The target is the ATP synthase epsilon chain from Acidobacteriota, possibly one domain of it, with this sequence: MNALKLEILTPEKAVLNEEVMQVELQGEYGRLGILPEHTSLIAKLDFGILEYTKADKEIKKILCGKGVLEINNNHMMVLVDSAEDPENIDVNRAEEAKKRAEERLKSKDSKIDTYRAELALKRAIQRIQFSKRK
The binder, a small designed protein, starts as: MSVKYAVPVLYDDGGPYLFPFDPDDPKMEEYIKKIRSLLRKASKASGGDPEQRLEQWKLQAEAIRLLSELEEEAAREARRRQ

This is the structural model for those sequences.
């Protein structure tokens, strides 16, 4: 049984580069399940849990932001806005980030990047909602 | 070496499935080649200085925009098959 090469990248760093036996993650239209030797695929990713299964059957989880995946030649590349351990989400910090983003969106300062503030707000809300489902 | 790429589509009557593009359709092939090129450039910018991180984000956003166009085209083609 061939392993799938899983590479996960954010703008800040390469998060993971491992051989795995299975990946399940959040596509824009629903969950996607990927096994080794999967057909070539390009798909948009939504905020959600990525699960991967190692050769020893251990399942690992990463909370991923929005992005895109590409699968080709048994290599799965995941480019996402963020990637973090779901056990490390701090609801208080997420609430503070939400308030800061809301203040930026209400600001009349023309120097504020509205697009970046909206993205930060969306990420904060998603993290809060994820923490409540735990 | 040339393989069919698939993208997810949403049917009118149900959930998504993978739609392989027609390798003989040069428009679809051009979309795939451009999207892959953007993604390769974006992956190389990961972990760089702040300007490279912004560039990676822009490249990823453009790839997502093109992918949205391709998905719309694939959804139209999928509906013709129904």
């Amino acid at each position: 049984m061939n392993a799938l090469k899983l590479e996960i990248l954010t703008p800040e760093k390469a998060v993971l580069n491992e051989e795995v036996m299975q990946v399940e993650l959040q596509g824009e239209y629903g969950r996607l399940g990927i096994l080794p030797e999967h057909t070539s695929l390009i798909a948009k990713l939504d905020f959600g849990i990525l699960e991967y299964t190692k050769a020893d059957k251990e399942i690992k989880k990463i909370l991923c932001g929005k992005g895109v995946l590409e699968i080709n030649n048994n290599h799965m590349m995941v480019l996402v806005d963020s990637a973090e351990d779901p056990e490390n989400i701090d609801v208080n910090r997420a609430e503070e980030a939400k308030k800061r983003a809301e203040e930026r969106l209400k600001s009349k300062d023309s120097k504020i990047d509205t697009y970046r503030a909206e993205l930060a707000l969306k990420r904060a809300i998603q993290r809060i909602q994820f923490s409540k489902r735990k | 070496m040339s393989v069919k790429y698939a993208v997810p589509v949403l049917y009118d009557d149900g959930g998504p499935y993978l739609f392989p593009f027609d390798p003989d359709d040069p428009k679809m092939e051009e979309y795939i080649k451009k999207i892959r090129s953007l993604l390769r450039k974006a992956s190389k910018a990961s972990g760089g200085d702040p300007e490279q991180r912004l560039e990676q984000w822009k490249l990823q956003a453009e790839a997502i925009r093109l992918l949205s166009e391709l998905e719309e085209e694939a959804a139209r083609e999928a509906r013709r098959r129904q």
Every structure here, and every rise, fall or lack of change in binding, is a computational estimate, not a laboratory measurement.

The starting design is the first running best. On its first strand, binder Tyr5 packs against target Ser40, Leu41, Ile42 and Asn72 and hydrogen-bonds to target Glu70. In a loop, binder Gly47 pairs backbone to backbone with target Pro11. What happens in the mutant Y5N + G47H? Computed binding goes down sharply, and the running best stays. Neither Asn5 nor His47 holds a steady contact with the target, although binder Arg40 gains a salt bridge to Glu70. Small, polar Asn probably cannot replace the broad aromatic face of Tyr, but the two mutations are not separated.

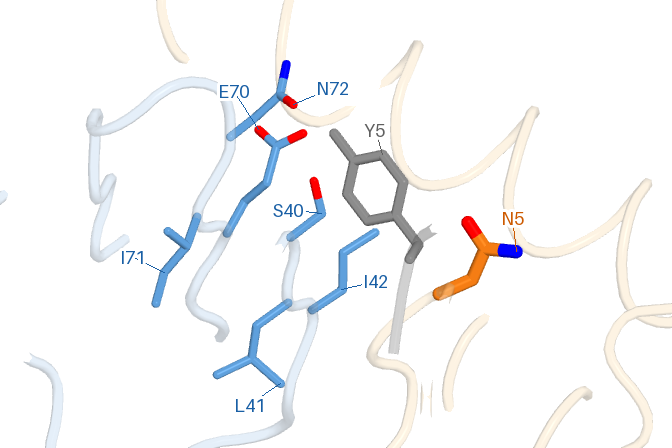
Close-up of Y5N with target Ser40, Leu41, Ile42, Glu70, Ile71 and Asn72; the old side chain is gray, the new one orange and the target's residues blue. Each close-up shows one of several predicted models, with close polar atoms joined by dashes; the text counts only contacts that most of the models share.

Suppose Tyr5 becomes another aromatic instead, in Y5W + I32F + A45L. Binder Ile32, on helix 1, only grazes target Ile42, and Ala45, at the end of that helix, only grazes Pro11. Does the trio help? Yes: computed binding goes up, and all three mutations carry forward in a new running best. Trp5 keeps the packing of Tyr5 and lies against Glu70 instead of hydrogen-bonding to it. Phe32 now packs on Ile42, while Leu45 still makes only slight contact. Larger nonpolar surface is a plausible reason, though the credit cannot be divided.

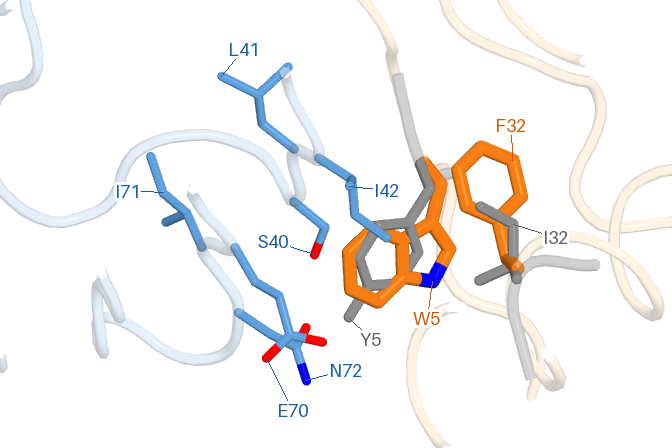
Close-up of Y5W and I32F with target Ser40, Leu41, Ile42, Glu70, Ile71 and Asn72.

Next comes P8S + L18F + R36K. In the running best, binder Pro8 on strand 1 packs on target Ala43, Leu18 on strand 2 packs on Leu41, and Arg36 on helix 1 forms a salt bridge with Glu70. Can these replacements do the same work? Computed binding goes down, so none is kept. Phe18 reaches both Leu32 and Leu41, but Ser8 has only glancing contacts and Lys36 loses the salt bridge despite keeping its positive charge. Those losses may outweigh the gain at position 18.

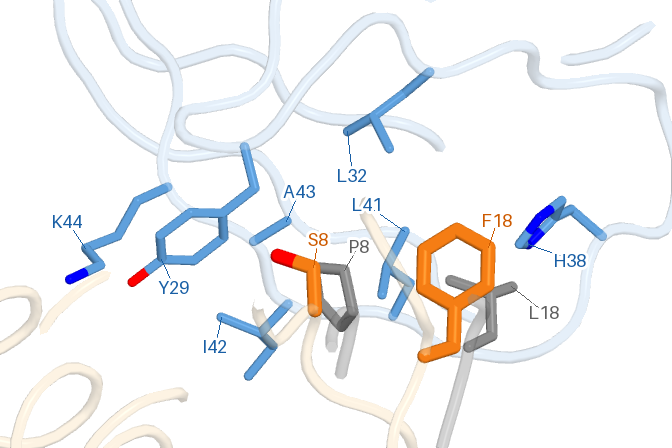
Close-up of P8S and L18F with target Tyr29, Leu32, His38, Leu41, Ile42, Ala43 and Lys44.

Binder Ala6, on strand 1, pairs through its backbone with target Ser40 and Ile42; Gly47 does likewise with Pro11; Leu54, on helix 2, packs on Tyr115. How does A6L + G47E + L54K fare? It is expected to reduce affinity by a large margin, and the running best is unchanged. Leu6 keeps its backbone bonds and adds packing on Thr39. Glu47 keeps its own, packs on Lys13 and hydrogen-bonds to the backbone of Ala14. Lys54 loses Tyr115, but the contacts alone do not account for so large a fall.

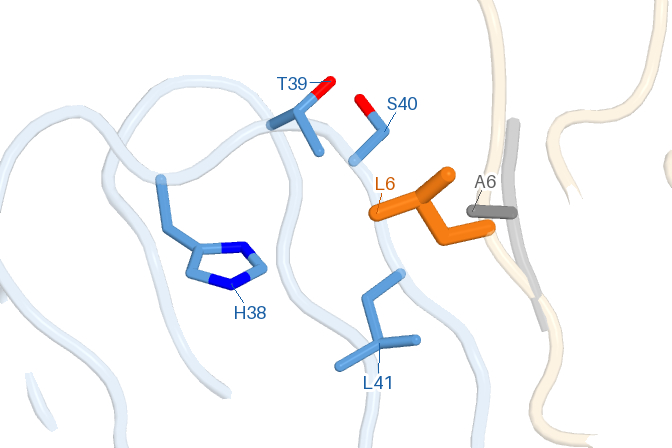
Close-up of A6L with target His38, Thr39, Ser40 and Leu41.

Now take L10P + I35M + L67E. Binder Leu10, in a loop, packs on target Tyr29; Ile35, on helix 1, packs on Ile42; Leu67, on helix 2, covers Ile42, Ala43 and Lys44. Would you expect the interface to survive? Computed binding drops steeply, and the mutant is set aside. Its predicted pose is too uncertain for new contacts to be read. One possible reason is that Glu67 puts a charge where Leu met the nonpolar Ile42 and Ala43, but the other mutations may contribute.

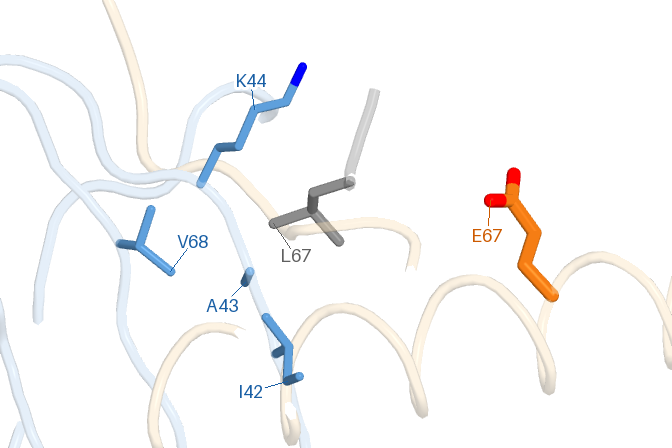
Close-up of L67E, laid onto the earlier design's pose, with target Ile42, Ala43, Lys44 and Val68.

What if the replacements are milder, as in L18M + P50V + L54V? Binder Leu18 packs on target Leu41, Leu54 packs on Tyr115, and Pro50, on helix 2, has only a slight contact with Arg116. Even so, computed binding goes down, and the running best stands. Met18 and Val54 keep their partners, and Val50 is as peripheral as Pro50 was. Elsewhere, Gln56 gains packing on Pro11 while Pro16 loses Gly30. The contacts offer no clear explanation.

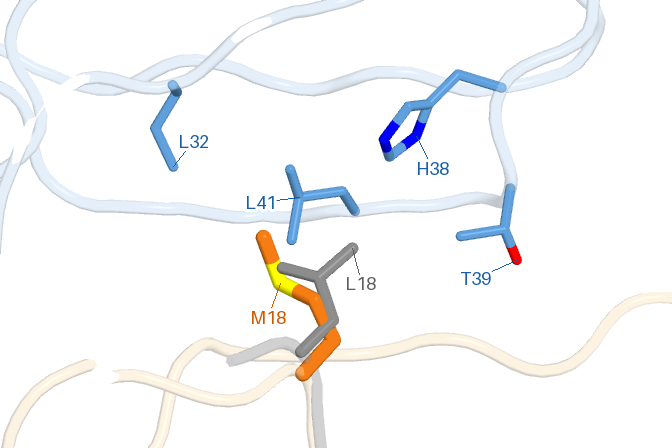
Close-up of L18M with target Leu32, His38, Thr39 and Leu41.

Two positions at the edge of the contact come next: binder Ala42, on helix 1, lightly touches target Leu79, and loop residue Gly48 lightly touches Pro11. Can both take a lysine, as A42K + G48K? The mutant is expected to reduce affinity greatly, and it is not adopted. No reliable pose emerges, so the cause stays open. Lysine's size and charge may suit the space beside nonpolar Leu79 poorly.

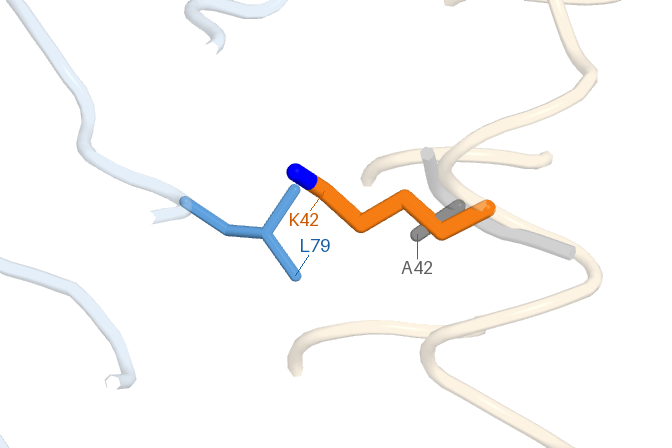
Close-up of A42K with target Leu79.

In P16K + L39H, two nonpolar residues become polar. Binder Pro16, in a loop, packs on target Tyr29 and Gly30; Leu39, on helix 1, packs on Val68. Is polarity a problem here? Computed binding stays about level, so the running best is kept. Lys16 holds on to Tyr29 but not Gly30. His39 packs on Val68, Met77 and Leu79 and hydrogen-bonds to Glu70, while Phe32 loses Ile42. Histidine can both pack and hydrogen-bond, which may help it stand in for Leu.

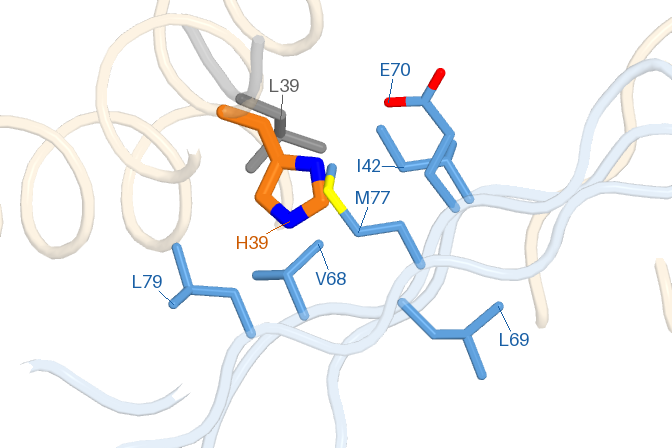
Close-up of L39H with target Ile42, Val68, Leu69, Glu70, Met77 and Leu79.

Binder Glu71, on helix 2, has mixed surroundings: it packs on and hydrogen-bonds to target Tyr29 and forms a salt bridge with Lys44, yet sits near the like charge of Glu28. Leu54 packs on Tyr115. Does L54I + E71K improve matters? Far from it: computed binding falls heavily, and the running best remains. The modelled pose cannot be trusted in detail. Lys71 would trade attraction to Lys44 for repulsion, a likely part of the problem, though L54I comes with it.

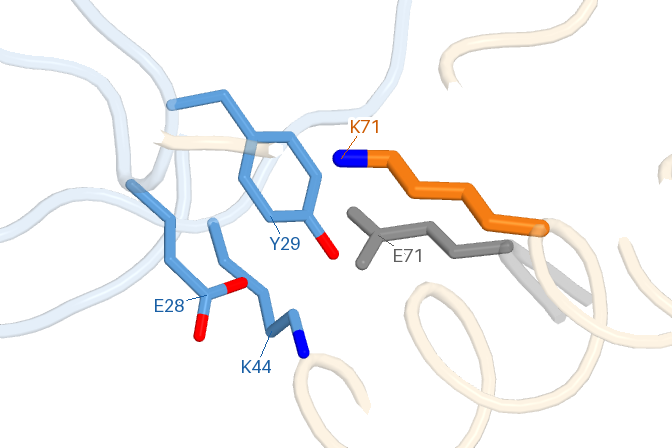
Close-up of E71K, laid onto the earlier design's pose, with target Glu28, Tyr29 and Lys44.

The loop residue Ser46 of the binder packs on target Leu9 and hydrogen-bonds to the backbone of Thr10. What does a longer, charged side chain do there, in S46E + L54F, where Leu54 again starts out against Tyr115? A large loss of affinity is predicted, and neither mutation is carried forward. The binding pose is unresolved. Glu46 may be too bulky or too charged for the place of a small Ser, but Phe54 cannot be excluded as a cause.

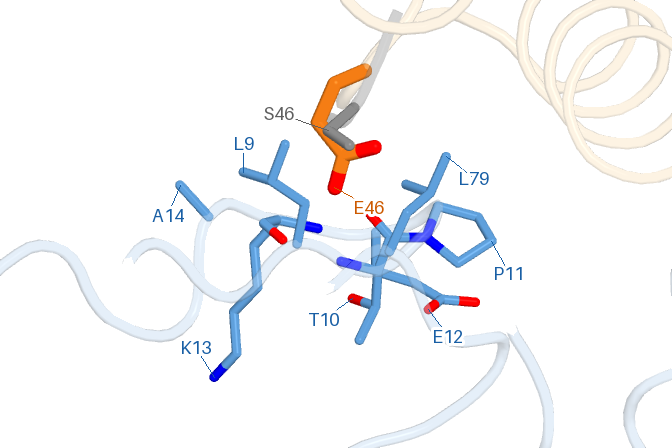
Close-up of S46E, laid onto the earlier design's pose, with target Leu9, Thr10, Pro11, Glu12, Lys13, Ala14 and Leu79.

Consider L39P + L54F + L67W. The old leucines pack on target Val68 from position 39, on Tyr115 from position 54, and on Ile42, Ala43 and Lys44 from position 67. Can the helices absorb these changes? Computed binding goes down sharply again, and the running best holds. The model gives no dependable placement. Proline tends to disrupt a helix, so L39P is a reasonable suspect, but the larger Trp67 and Phe54 arrive at the same time.

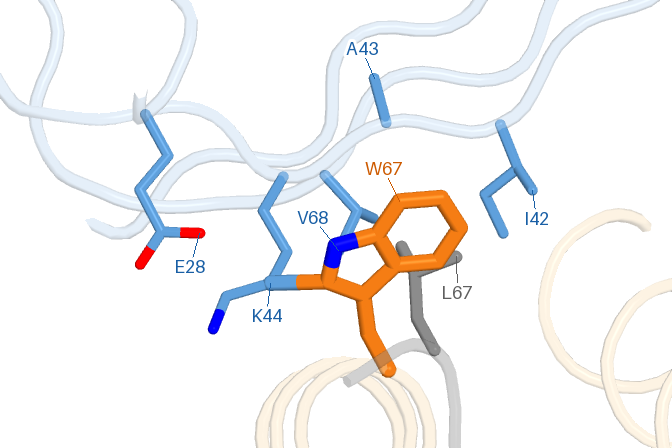
Close-up of L67W with target Glu28, Ile42, Ala43, Lys44 and Val68.

The next mutant is A6V + R53E + S68V. Binder Ala6 pairs by backbone with target Ser40 and Ile42. Arg53, on helix 2, packs on Pro11 and Glu12, and its backbone hydrogen-bonds to Tyr115. Ser68, on the same helix, hydrogen-bonds to Lys44. Which way does binding move? Strongly down, by computation, so nothing is retained. The new contacts are too uncertain to describe. Glu53 would put a negative charge near negative Glu12, a likely penalty, though the trial does not isolate it.

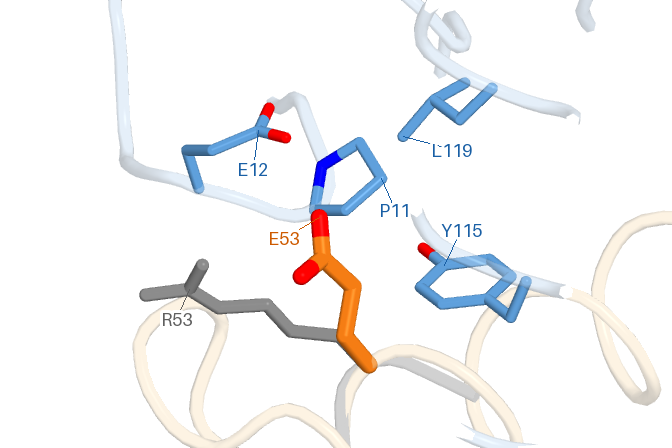
Close-up of R53E, laid onto the earlier design's pose, with target Pro11, Glu12, Tyr115 and Leu119.

Does position 46 need its hydroxyl, and position 54 its bulk? S46V + L54A replaces the Ser that packs on target Leu9 and hydrogen-bonds to the backbone of Thr10, and the Leu that packs on Tyr115. Predicted affinity barely moves, and the running best is kept. Val46 packs on Leu9, Thr10 and Lys13 without the hydrogen bond, while Ala54 has no steady contact. Added nonpolar packing may offset what is lost.

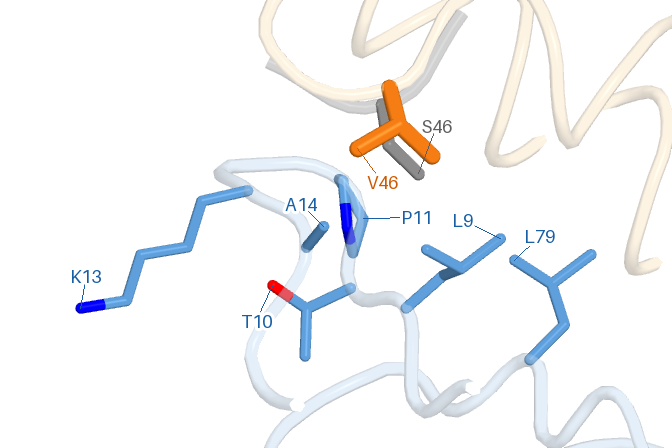
Close-up of S46V with target Leu9, Thr10, Pro11, Lys13, Ala14 and Leu79.

Now P8V + L10F, near the start of the binder: Pro8 packs on target Ala43, and Leu10 packs on Tyr29. Both replacements are nonpolar, so do they fit? The mutant is expected to reduce affinity, and the running best stays in place. Val8 still meets Ala43 and Phe10 still meets Tyr29, but Pro16 loses its packing on Tyr29 and Glu71 its hydrogen bond there. The larger Phe10 may be crowding Tyr29's other partners.

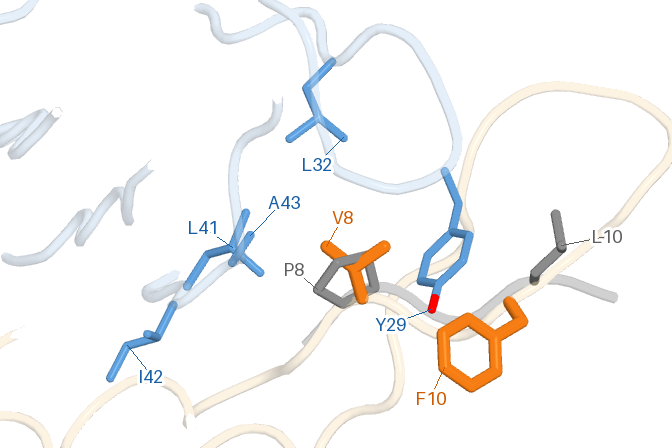
Close-up of P8V and L10F with target Tyr29, Leu32, Leu41, Ile42 and Ala43.

Valine returns at position 6 in A6V + Q56S. Ala6 bonds to target Ser40 and Ile42 through its backbone alone, and binder Gln56, on helix 2, lies loosely near Thr10, Pro11 and Leu79. Is this pairing any better? Computed binding goes up, and both mutations join the new running best. Val6 keeps the backbone bonds and packs on Thr39 and Leu41; Ser56 packs on Pro11. The extra nonpolar contact of Val6 is a plausible contributor, though Q56S may matter too.

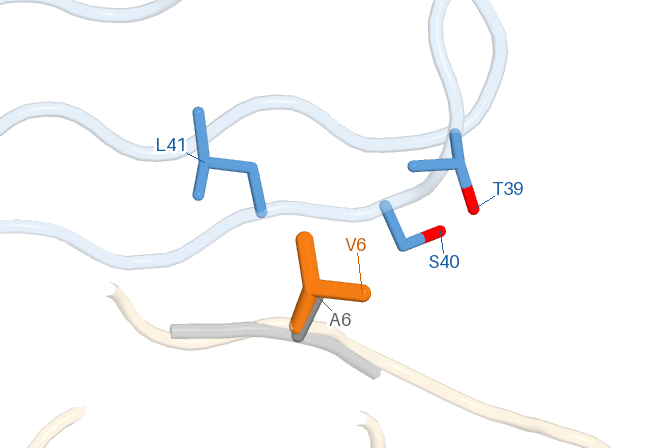
Close-up of A6V with target Thr39, Ser40 and Leu41.

From this new base, try I35T + S46A + R53S. Binder Ile35 packs on target Ile42; Ser46 hydrogen-bonds to the backbone of Thr10 and Lys13; Arg53 packs on Pro11 and Glu12 and forms a salt bridge with Glu12. Will losing these polar links cost much? The calculation sees no real difference, so the running best is not replaced. Thr35 still packs on Ile42, and Ala46 packs on Leu9. Ser53 hydrogen-bonds to the backbone of Pro11 and packs on Glu12 and Tyr115. New contacts seem to make up for the lost salt bridge.

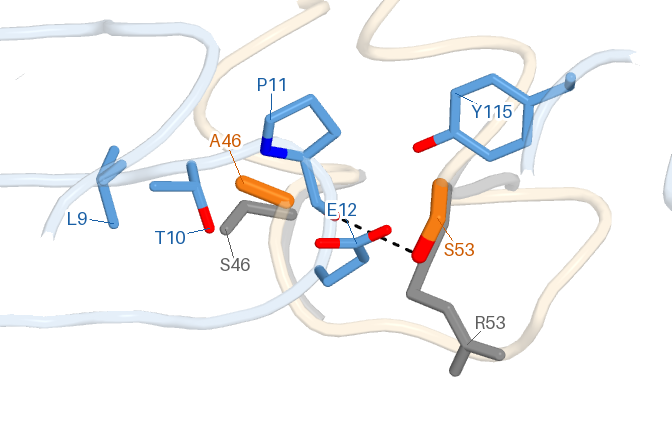
Close-up of S46A and R53S, with the old binder laid onto the new pose, and target Leu9, Thr10, Pro11, Glu12 and Tyr115.

What about P16M + S46A + W57L? Binder Pro16 packs on target Tyr29, Ser46 hydrogen-bonds to the backbone of Thr10 and Lys13, and Trp57, on helix 2, packs on Pro11. Computed binding is essentially unchanged, and the running best carries on as it is. Met16 packs on Tyr29 and Leu32, Ala46 on Pro11, and Leu57 on Pro11, Tyr115 and Leu119. Nonpolar side chains of different shapes seem able to serve at positions 16 and 57.

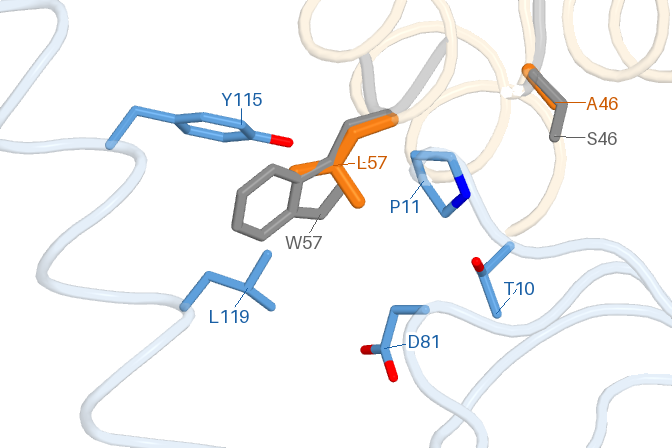
Close-up of W57L and S46A, with the old binder laid onto the new pose, and target Thr10, Pro11, Asp81, Tyr115 and Leu119.

Finally, W5V + E71Y. Binder Trp5 packs on target Ser40, Leu41, Ile42, Glu70 and Asn72. Glu71 hydrogen-bonds to Tyr29 and forms a salt bridge with Lys44, with Glu28 still close by. Can Val and Tyr take over? Computed binding goes down sharply, and the running best survives. No pose is firm enough to interpret. Val is much smaller than Trp, and Tyr lacks the charge that pairs with Lys44; either loss, or both, may be responsible.

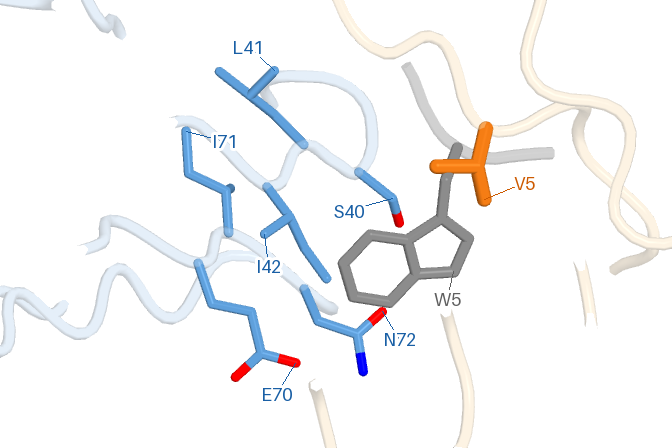
Close-up of W5V with target Ser40, Leu41, Ile42, Glu70, Ile71 and Asn72.

The overall best is therefore the starting design plus Y5W, I32F, A45L, A6V and Q56S, predicted to bind better than the start: MSVKWVVPVLYDDGGPYLFPFDPDDPKMEEYFKKIRSLLRKASKLSGGDPEQRLESWKLQAEAIRLLSELEEEAAREARRRQ

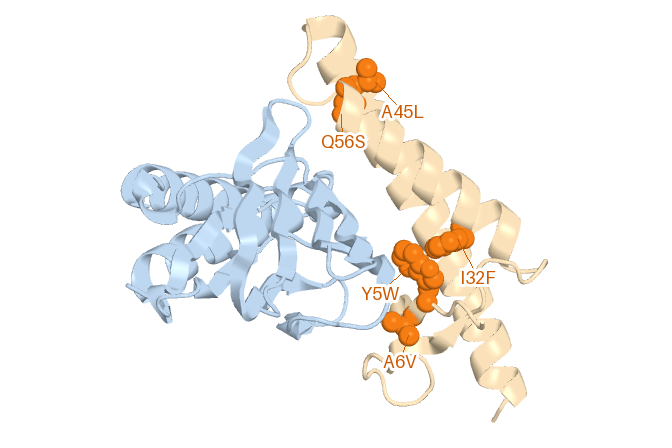
The whole final complex, with the target pale blue, the binder pale orange and the side chains that differ from the start shown as orange spheres.

What does this target want from a binder? The predictions favor a first strand that pairs with target Ser40 and Ile42, with a large aromatic at position 5 and valine at position 6. Asn or Val at position 5 appears only in mutants that fall sharply. Pro8 is best left alone, since both mutants that change it do worse.

On the helices, Leu67 suits the patch formed by target Ile42, Ala43 and Lys44; the mutants with Glu or Trp there both fail badly in the calculation. A negative charge at position 71 suits Lys44, and the mutants with Lys or Tyr there fall just as hard. Arg36 can pair with Glu70. At position 53, Arg or Ser looks acceptable, while Glu, facing Glu12, is a risk.

Other places are more forgiving. Position 46 takes Ser, Ala or Val, but Glu there coincides with a large loss. Position 16 takes Pro, Lys or Met, position 39 takes Leu or His, and position 57 takes Trp or Leu. Avoid proline within helix 1, and be wary of lysines at positions 42 and 48. Because the mutations are tested in groups, these remain leanings, not proof about any single residue.